# An antibody Fv against a MarR family regulator

The binder covered a largely helical surface of a DNA-binding MarR family transcriptional regulator from Desulfovibrionaceae. Arginines, acidic residues and nonpolar side chains lay close together there, on the helices and on neighbouring strands and loops.

Target sequence: MPAQYQIDRFRHFNRFYTNYLGLLGNSLYGSEVNLSEARVLFELDGRPGSPARDLAARLGLDKGYLSRMLKRFARHGWLEETPSPDDARVKELRLSHAGTLFMAGLHRAAAGQAEEALAHLAPRDRTRLLDAMATIESVLAR

Starting Fv: VH: QVQLVQSGAEVKKPGASVKVSCKAFGYIFTDADIHWVRQAPGQGLEWVGWISPEDGITRYAQKFQGRVTMTRDTSISTAYMELSRLRSDDTAVYYCARQLFFGVPGLDSWGQGTMVTVSS VL: DIQMTQSPSSVSASVGDRVTIACQASQWVKFMLNWYQQRPGKAPQLLIYAAGILQSGVPSRFSGSGSGTDFTLTINSLQPEDFATYYCQQYDYYPTTFGGGTKLEIK

This is the structural model for those sequences.
């Protein structure tokens, strides 16, 4: 049984780090998208041509929620649909030219945030931070 | 340190099969696809396919469809590529490389390569 | 399949020179293009993704530009470690395909 002070410390870290990453708002990196929307866009960027059902399954998203999200992306002009070469009844989703421009901006914002955070740290603190992150990943990934 | 460590060089005869392994270190294995890319001696890069370690879904280049099988064992963070009915023009260095999801869309870490030689 | 044509196939240059390598796709691939560097006997390394964004740790003397079908990689002020083979890769459509490579040699 974990002690109460351990539970409190764990919840404190969660509150600190989610606030640090800016995950509490509806805007990831100051963009027009939240974290869930960004994950879908990253998936389409990395695996162009995915059907919606594959996106939902891969990302663990409710199909209705994904459907509403994809409609918003379409209204922004970020999506293209094409018939699957294997089955013309299946629509493959990919980013449009405008979608890839938005994603390029999101990539730059993500890289810039990480670079800025690390650049302001002394080399020793940078090492300590990255070692701590690796420890967290190792312990929680079990 | 992100690292992909591949199995050693193989010499095979035409018609045989080869299975190359790729063990991942320094990141959560299920956070990235593993791609396989080959390079014949003195030649360029050719994409073979990828596997998603989380669910085992694969995509293969049509040229290899029916001859290649990609698998993984998440308990040891290892991906495998098996190529069957080998021919002399399959002689190449076979690389595994990762594509981190929720990250950059490129192959940002590569294994050291595995030389597969197919000769009579 | 989308064919990626690189030019030149090889180039000789001196330390300090500027070199430009071209990559042309056989059809429109938006910004979905990566550049890789491969030193002799080594695995490729990612330099640039999304046509023009430098991978972390890549020196600023490397830059990429272009969209659609025509892309360039530029290396300003060549260093000894830059003598390698460079590959472009489109990732808009499967199979993802690489250019034939450009070998950069010391003059």
């Amino acid at each position: 049984m974990p002690a109460q002070y351990q539970i409190d410390r764990f919840r404190h870290f969660n509150r600190f780090y989610t606030n640090y990453l800016g995950l509490l708002g509806n805007s990831l990196y100051g963009s027009e998208v939240n974290l869930s929307e960004a994950r879908v866009l990253f998936e389409l960027d990395g695996r162009p041509g995915s059907p919606a059902r594959d996106l939902a399954a891969r990302l663990g998203l409710d199909k209705g929620y994904l459907s509403r999200m994809l409609k918003r992306f379409a209204r922004h002009g970020w999506l293209e649909e094409t018939p699957s070469p294997d089955d013309a009844r299946v629509k493959e989703l990919r980013l449009s030219h405008a979608g890839t421009l938005f994603m390029a901006g999101l990539h730059r914002a993500a890289a810039g945030q990480a670079e800025e955070a690390l650049a302001h740290l002394a080399p020793r603190d940078r090492t300590r931070l990255l070692d701590a992150m690796a420890t967290i990943e190792s312990v929680l990934a079990r | 340190q992100v690292q992909l460590v591949q199995s050693g060089a193989e010499v095979k005869k035409p018609g045989a099969s080869v299975k190359v392994s790729c063990k991942a270190f320094g990141y959560i294995f299920t956070d990235a696809d593993i791609h396989w890319v080959r390079q014949a001696p003195g030649q360029g890069l050719e994409w073979v396919g990828w596997i998603s370690p989380e669910d085992g879904i694969t995509r293969y280049a049509q040229k290899f469809q029916g001859r290649v099988t990609m698998t993984r064992d998440t308990s040891i963070s290892t991906a495998y590529m098996e190529l069957s009915r080998l021919r002399s023009d399959d002689t190449a260095v076979y690389y595994c490389a990762r594509q981190l999801f929720f990250g950059v869309p490129g192959l940002d870490s590569w294994g050291q390569g595995t030389m597969v030689t197919v000769s009579s | 399949d989308i064919q990626m044509t690189q030019s030149p196939s090889s180039v000789s240059a001196s330390v300090g020179d500027r070199v430009t390598i071209a990559c042309q796709a056989s059809q429109w691939v938006k910004f979905m293009l990566n550049w890789y560097q491969q030193r002799p006997g080594k695995a490729p390394q990612l330099l640039i993704y999304a046509a023009g964004i430098l991978q972390s740790g890549v020196p600023s003397r490397f830059s990429g530009s272009g969209s659609g079908t025509d892309f360039t990689l530029t290396i300003n002020s060549l260093q000894p470690e830059d003598f390698a083979t460079y590959y472009c890769q489109q990732y808009d459509y499967y199979p993802t395909t690489f250019g034939g490579g450009t070998k950069l040699e010391i003059k």

All structures and binding outcomes were computed predictions, not measurements. Binder residues are marked VH or VL and target residues have no prefix. Numbering is sequential along each chain, without an antibody scheme. The baseline is the best design at the time of each round.

## 1. VH D33Y + VL Y93D

Placed in the baseline, VH D33Y + VL Y93D seemed strongly unfavorable to predicted binding. VH D33 had formed salt bridges with R47 and R58, and VL Y93 had rested against R94. The variant could not be placed reliably on the target. Losing either the charge pairing or the aromatic contact might explain this, and both original residues stayed.

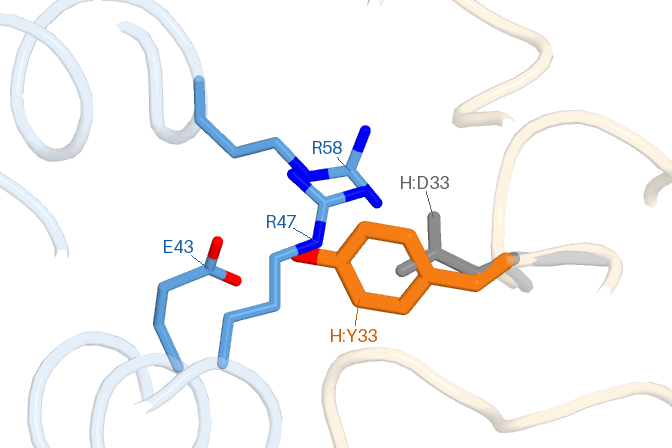
VH D33Y laid onto the earlier pose near E43, R47 and R58, with the old side chain gray, the new one orange and target residues blue. The close-ups each come from a single predicted structure, whose polar contacts are dashed; the description keeps to bonds found in a majority of the models.

## 2. VL K30H

Predicted binding after VL K30H was far worse than that of the baseline. This CDR-L1 lysine had paired with E80, hydrogen-bonded to the L95 backbone and lain along L95, S96, H97 and T100, despite the like charge of R94 nearby. Histidine, shorter and mostly neutral, probably could not do the same work. No dependable complex emerged, and lysine remained.

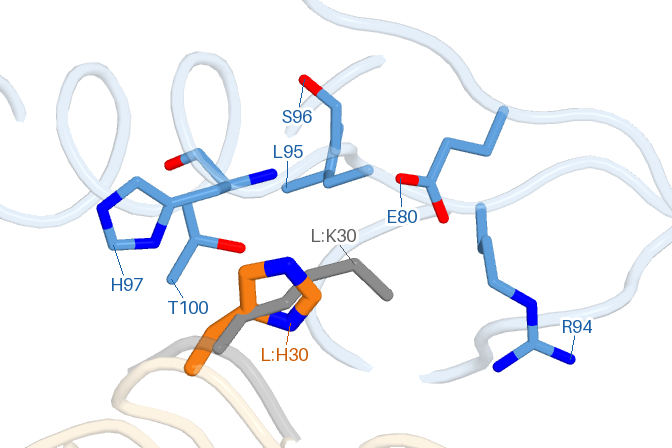
VL K30H among E80, R94, L95, H97 and T100.

## 3. VH E54R

Against the baseline, VH E54R was predicted to bind far better, and it was carried forward. Neither side chain at this CDR-H2 position touched the target consistently. VH D33 and VH Q99 gained packing against R47, the latter also a backbone hydrogen bond, while VH W50 left R47 and VH S52 lost its hydrogen bonds to R47 and R58. The benefit may have been indirect, since the contacts gave no clear cause.

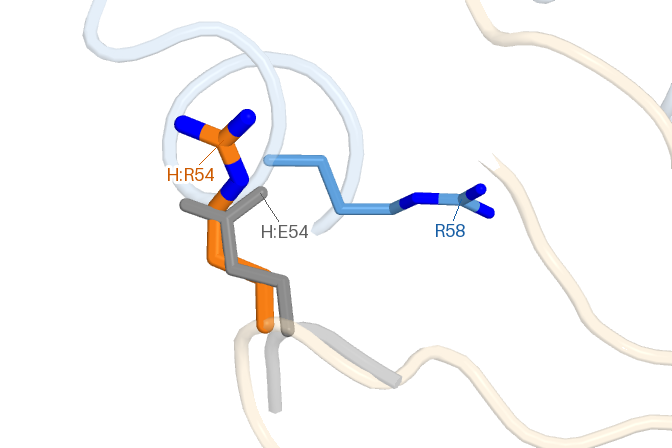
VH E54R shown with target R58.

## 4. VH S52D + VL M32Q

The VH S52D + VL M32Q variant was kept, with better predicted binding. Where serine had made no lasting contact, VH D52 formed salt bridges with R47 and R58, although VH D33 gave up R58. VL M32 had lain against D45, P48 and T100, whereas glutamine kept T100 and hydrogen-bonded to D45. Both substitutions offered charged target residues a suitable partner, but their contributions were not separated.

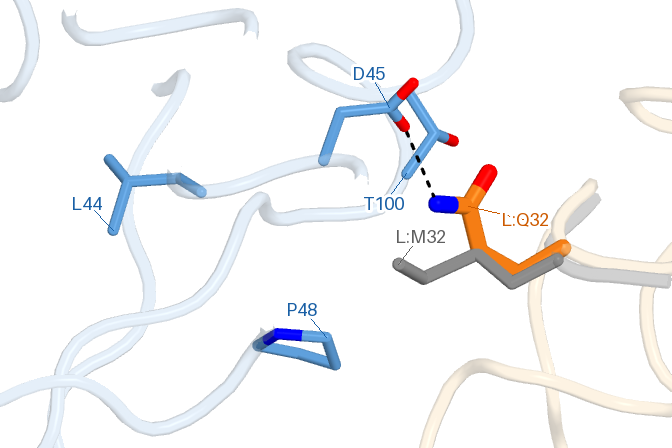
VL M32Q beside D45, P48 and T100.

## 5. VH W50Y + VL D92L

In the new baseline, VH W50Y + VL D92L appeared very unfavorable to modelled binding and was set aside. Tyrosine met R47 as tryptophan had, and leucine preserved the backbone hydrogen bond to R94. Elsewhere, VH D55 lost a salt bridge with R58 and VL K30 slipped off T100. Removing an acid beside R94 was a plausible cost, though neither substitution was tested alone.

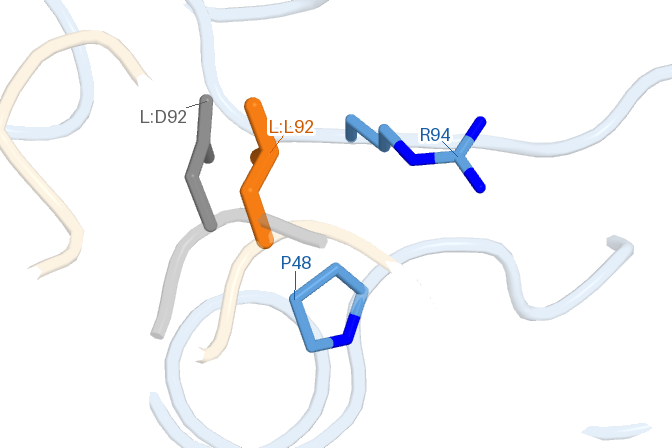
VL D92L near P48 and R94.

## 6. VH I28V

Computed binding after VH I28V was on par with that of the baseline, which stayed unchanged. Valine, one carbon smaller, still touched A141, suggesting that the extra bulk mattered little. The salt bridges from VH D52 and VH D55 to R58 disappeared without evident cost.

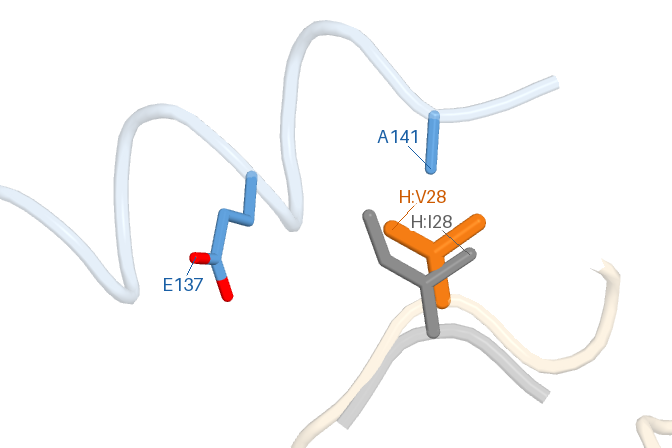
VH I28V near E137 and A141.

## 7. VH F102I

Compared with the baseline, VH F102I was predicted to bind worse and was not adopted. Both side chains at this CDR-H3 position lay against R39 and F42. With the partners unchanged, shape was the likely difference, as a flat ring can meet arginine and phenylalanine more broadly than a branched chain can.

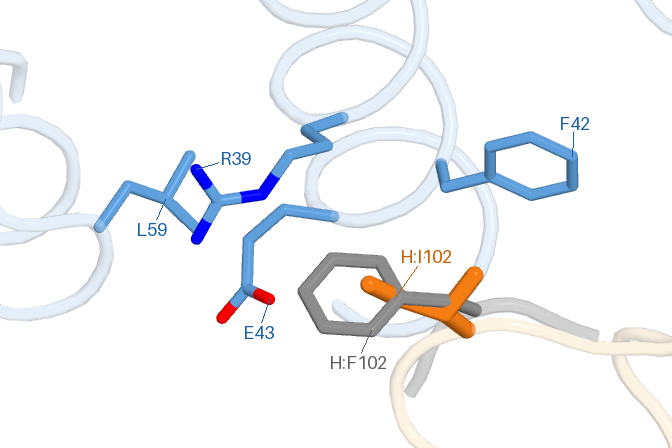
VH F102I with R39, F42, E43 and L59.

## 8. VH W50Q

The VH W50Q variant brought neither gain nor loss in predicted binding, so tryptophan stayed. Glutamine only grazed R47, on which the indole had rested, while VH F101 gained contact with that arginine, perhaps compensating. This tolerance pointed toward VL D92L as the liability in round 5, without proving it.

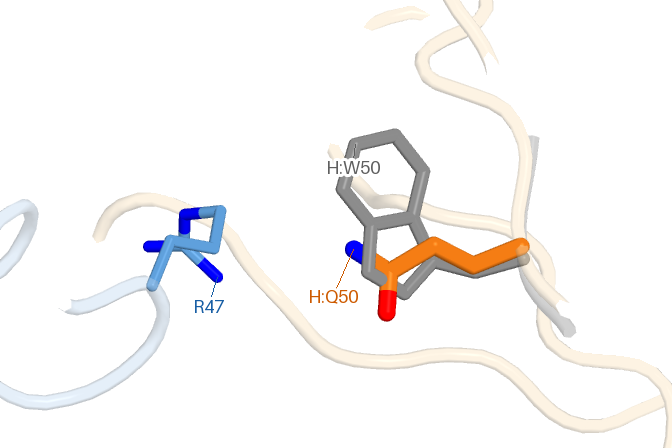
VH W50Q beside R47.

## 9. VL D92E

Introduced into the baseline, VL D92E seemed inconsequential for predicted binding and was not retained. Glutamate kept the backbone hydrogen bond to R94 and added a salt bridge with it. Meanwhile VH D55 parted from R58 and VL Y94 from P48, possibly offsetting the new ion pair.

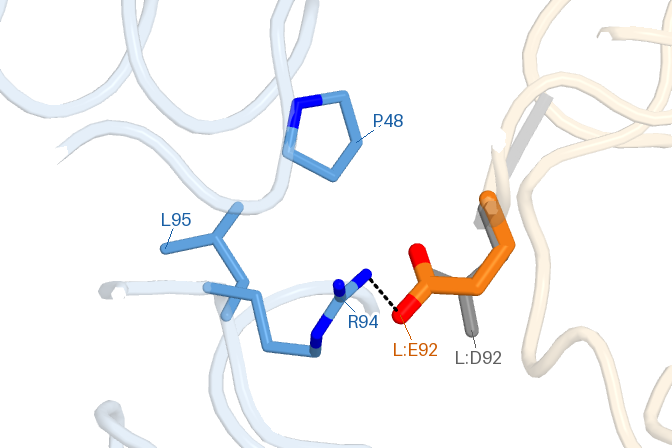
VL D92E near P48, R94 and L95.

## 10. VH F102R

Modelled binding after VH F102R was far worse than that of the baseline, and phenylalanine remained. The variant had no trustworthy placement on the target. Arginine would have put a positive charge beside R39 and removed the ring that met F42, which probably made it more disruptive than isoleucine.

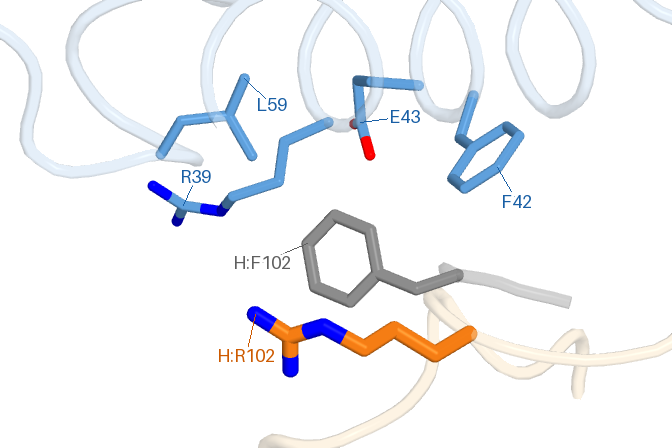
VH F102R with R39, F42, E43 and L59.

## 11. VH D52W + VL K30M

Relative to the baseline, VH D52W + VL K30M gave far worse predicted binding and was discarded. Its binding geometry was uncertain. Tryptophan replaced the acid paired with R47 and R58, while methionine kept much of lysine's length but lacked its charge for E80 and its donor for the L95 backbone. Either loss could have been responsible.

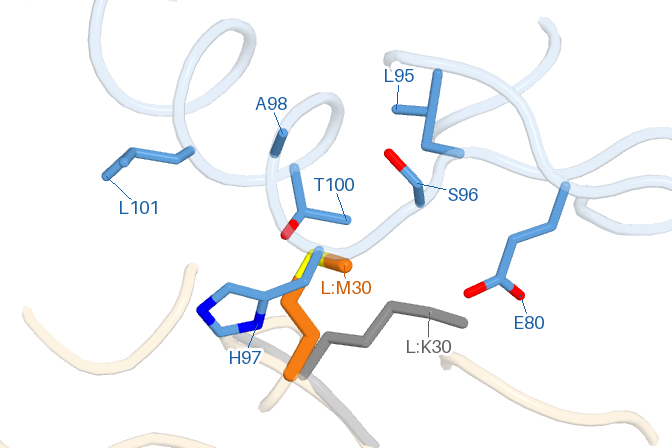
VL K30M laid onto the earlier pose near E80, L95, H97 and T100.

## 12. VL I53L

The VL I53L variant was predicted to bind about equally well, leaving the baseline as it was. Isoleucine in CDR-L2 had touched A104 and R108, and leucine touched A104 and H107. This stretch of helix apparently accepted either aliphatic shape.

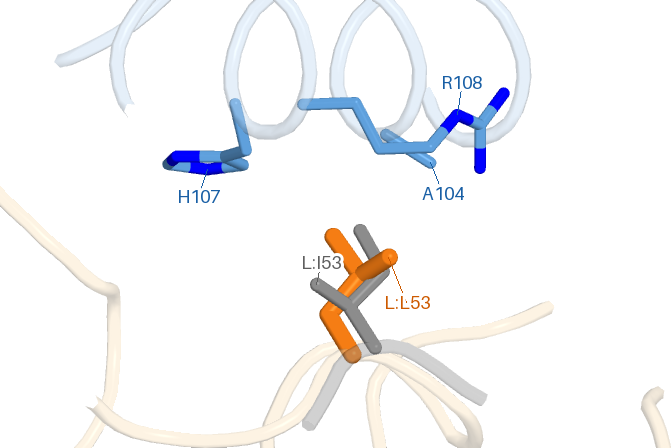
VL I53L alongside A104, H107 and R108.

## 13. VH F101P

In the baseline, VH F101P appeared highly unfavorable to computed binding and was rejected. Phenylalanine had only brushed F42 and R47, and proline made similarly faint contact with F42, E43 and R58, so direct contacts explained little. Proline restricts the backbone and lacks an amide hydrogen, and it may have distorted CDR-H3 next to VH F102.

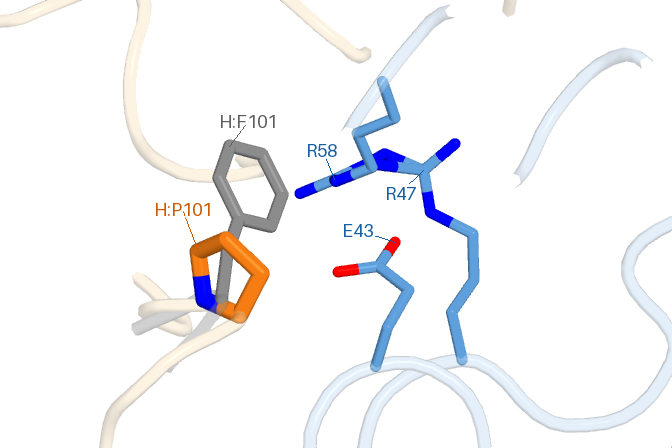
VH F101P near E43, R47 and R58.

## 14. VL K30H

Predicted binding after VL K30H was far worse than that of the current baseline, echoing round 2. This time the contacts could be read. Histidine hydrogen-bonded to E80 and leaned on R94, but lost the salt bridge and the contacts with L95, S96, H97 and T100. VL Q32 also let go of D45 and T100. Lysine stayed, its reach and charge apparently outweighing any repulsion from R94.

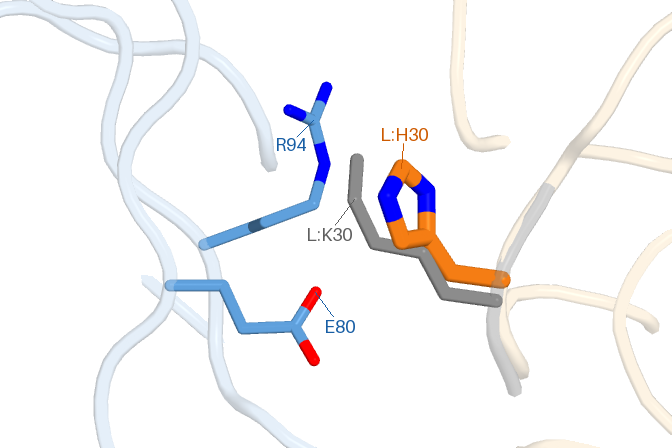
VL K30H near E80 and R94, with the old binder laid onto the new pose.

## 15. VH P105N

Set against the baseline, VH P105N was computed to bind far worse and went no further. Proline had rested on H107, and the asparagine variant yielded no reliable complex. A flexible, polar residue probably sacrificed both that contact and a restraint on the shape of CDR-H3.

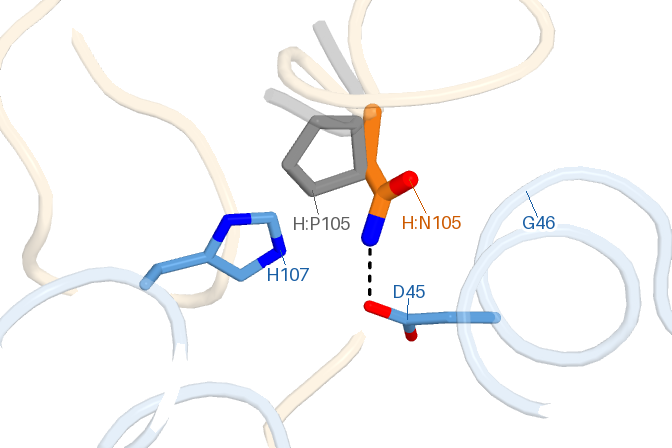
VH P105N near D45, G46 and H107.

## 16. VL F31R + VL Y91V

The VL F31R + VL Y91V variant was dropped, with far worse predicted binding. VL F31 had covered H97 and L101, while VL Y91 had scarcely reached D45 and P48. The new contacts could not be assigned with confidence. Arginine may have been ill suited to nonpolar L101, or valine may have left the binder's loops less supported.

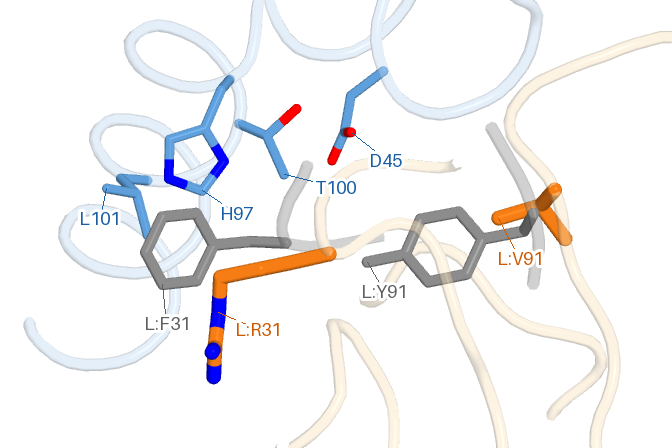
VL F31R + VL Y91V with D45, H97, T100 and L101.

## 17. VL F31L

Placed in the baseline, VL F31L seemed favorable to predicted binding and was adopted. Leucine kept the contact with L101 and exchanged H97 for T100. A smaller side chain that remained nonpolar probably fitted this helical face more closely.

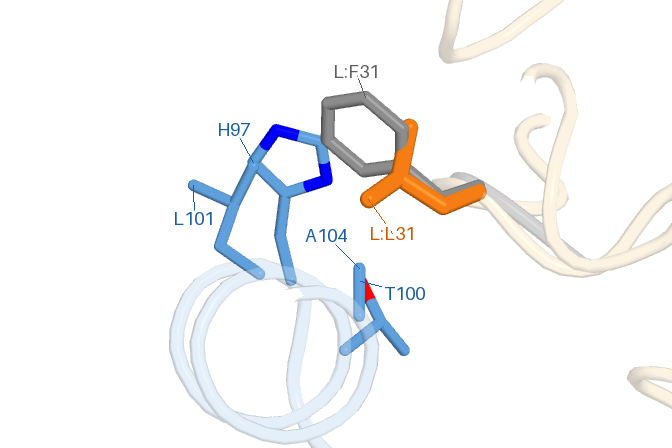
VL F31L beside H97, T100, L101 and A104.

## The resulting design

The best design carried VH S52D + VH E54R + VL F31L + VL M32Q. It was predicted to bind far better than the start, with a confidently modelled interface.

Final Fv: VH: QVQLVQSGAEVKKPGASVKVSCKAFGYIFTDADIHWVRQAPGQGLEWVGWIDPRDGITRYAQKFQGRVTMTRDTSISTAYMELSRLRSDDTAVYYCARQLFFGVPGLDSWGQGTMVTVSS VL: DIQMTQSPSSVSASVGDRVTIACQASQWVKLQLNWYQQRPGKAPQLLIYAAGILQSGVPSRFSGSGSGTDFTLTINSLQPEDFATYYCQQYDYYPTTFGGGTKLEIK

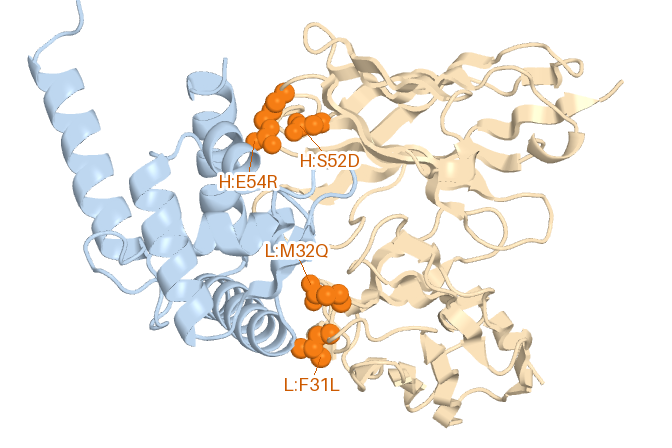
The final complex, with the target pale blue, the binder pale orange and side chains that differ from the start as orange spheres.

## What this target wanted from a binder

On VL, the predictions favored lysine at position 30 to reach E80 and the L95 backbone, and leucine at 31 against T100 and L101. On VH, they favored an aromatic ring at 102 against R39 and F42, flanked by phenylalanine at 101 and proline at 105.

The preferred design also presented acids at VH 33 and VH 52 to the R47 and R58 patch, and glutamine at VL 32 to D45, although these positions were tested only in paired substitutions. Charge matching was an incomplete guide. At VH 54 the predictions strongly preferred arginine to glutamate, and in the final model it lay against R58 and hydrogen-bonded to its backbone despite their like charges.

VH 28, VH 50 and VL 53 tolerated some variation, and VL 92 accepted either acid. The predictions argued against histidine at VL 30, proline at VH 101, asparagine at VH 105, and isoleucine or especially arginine at VH 102.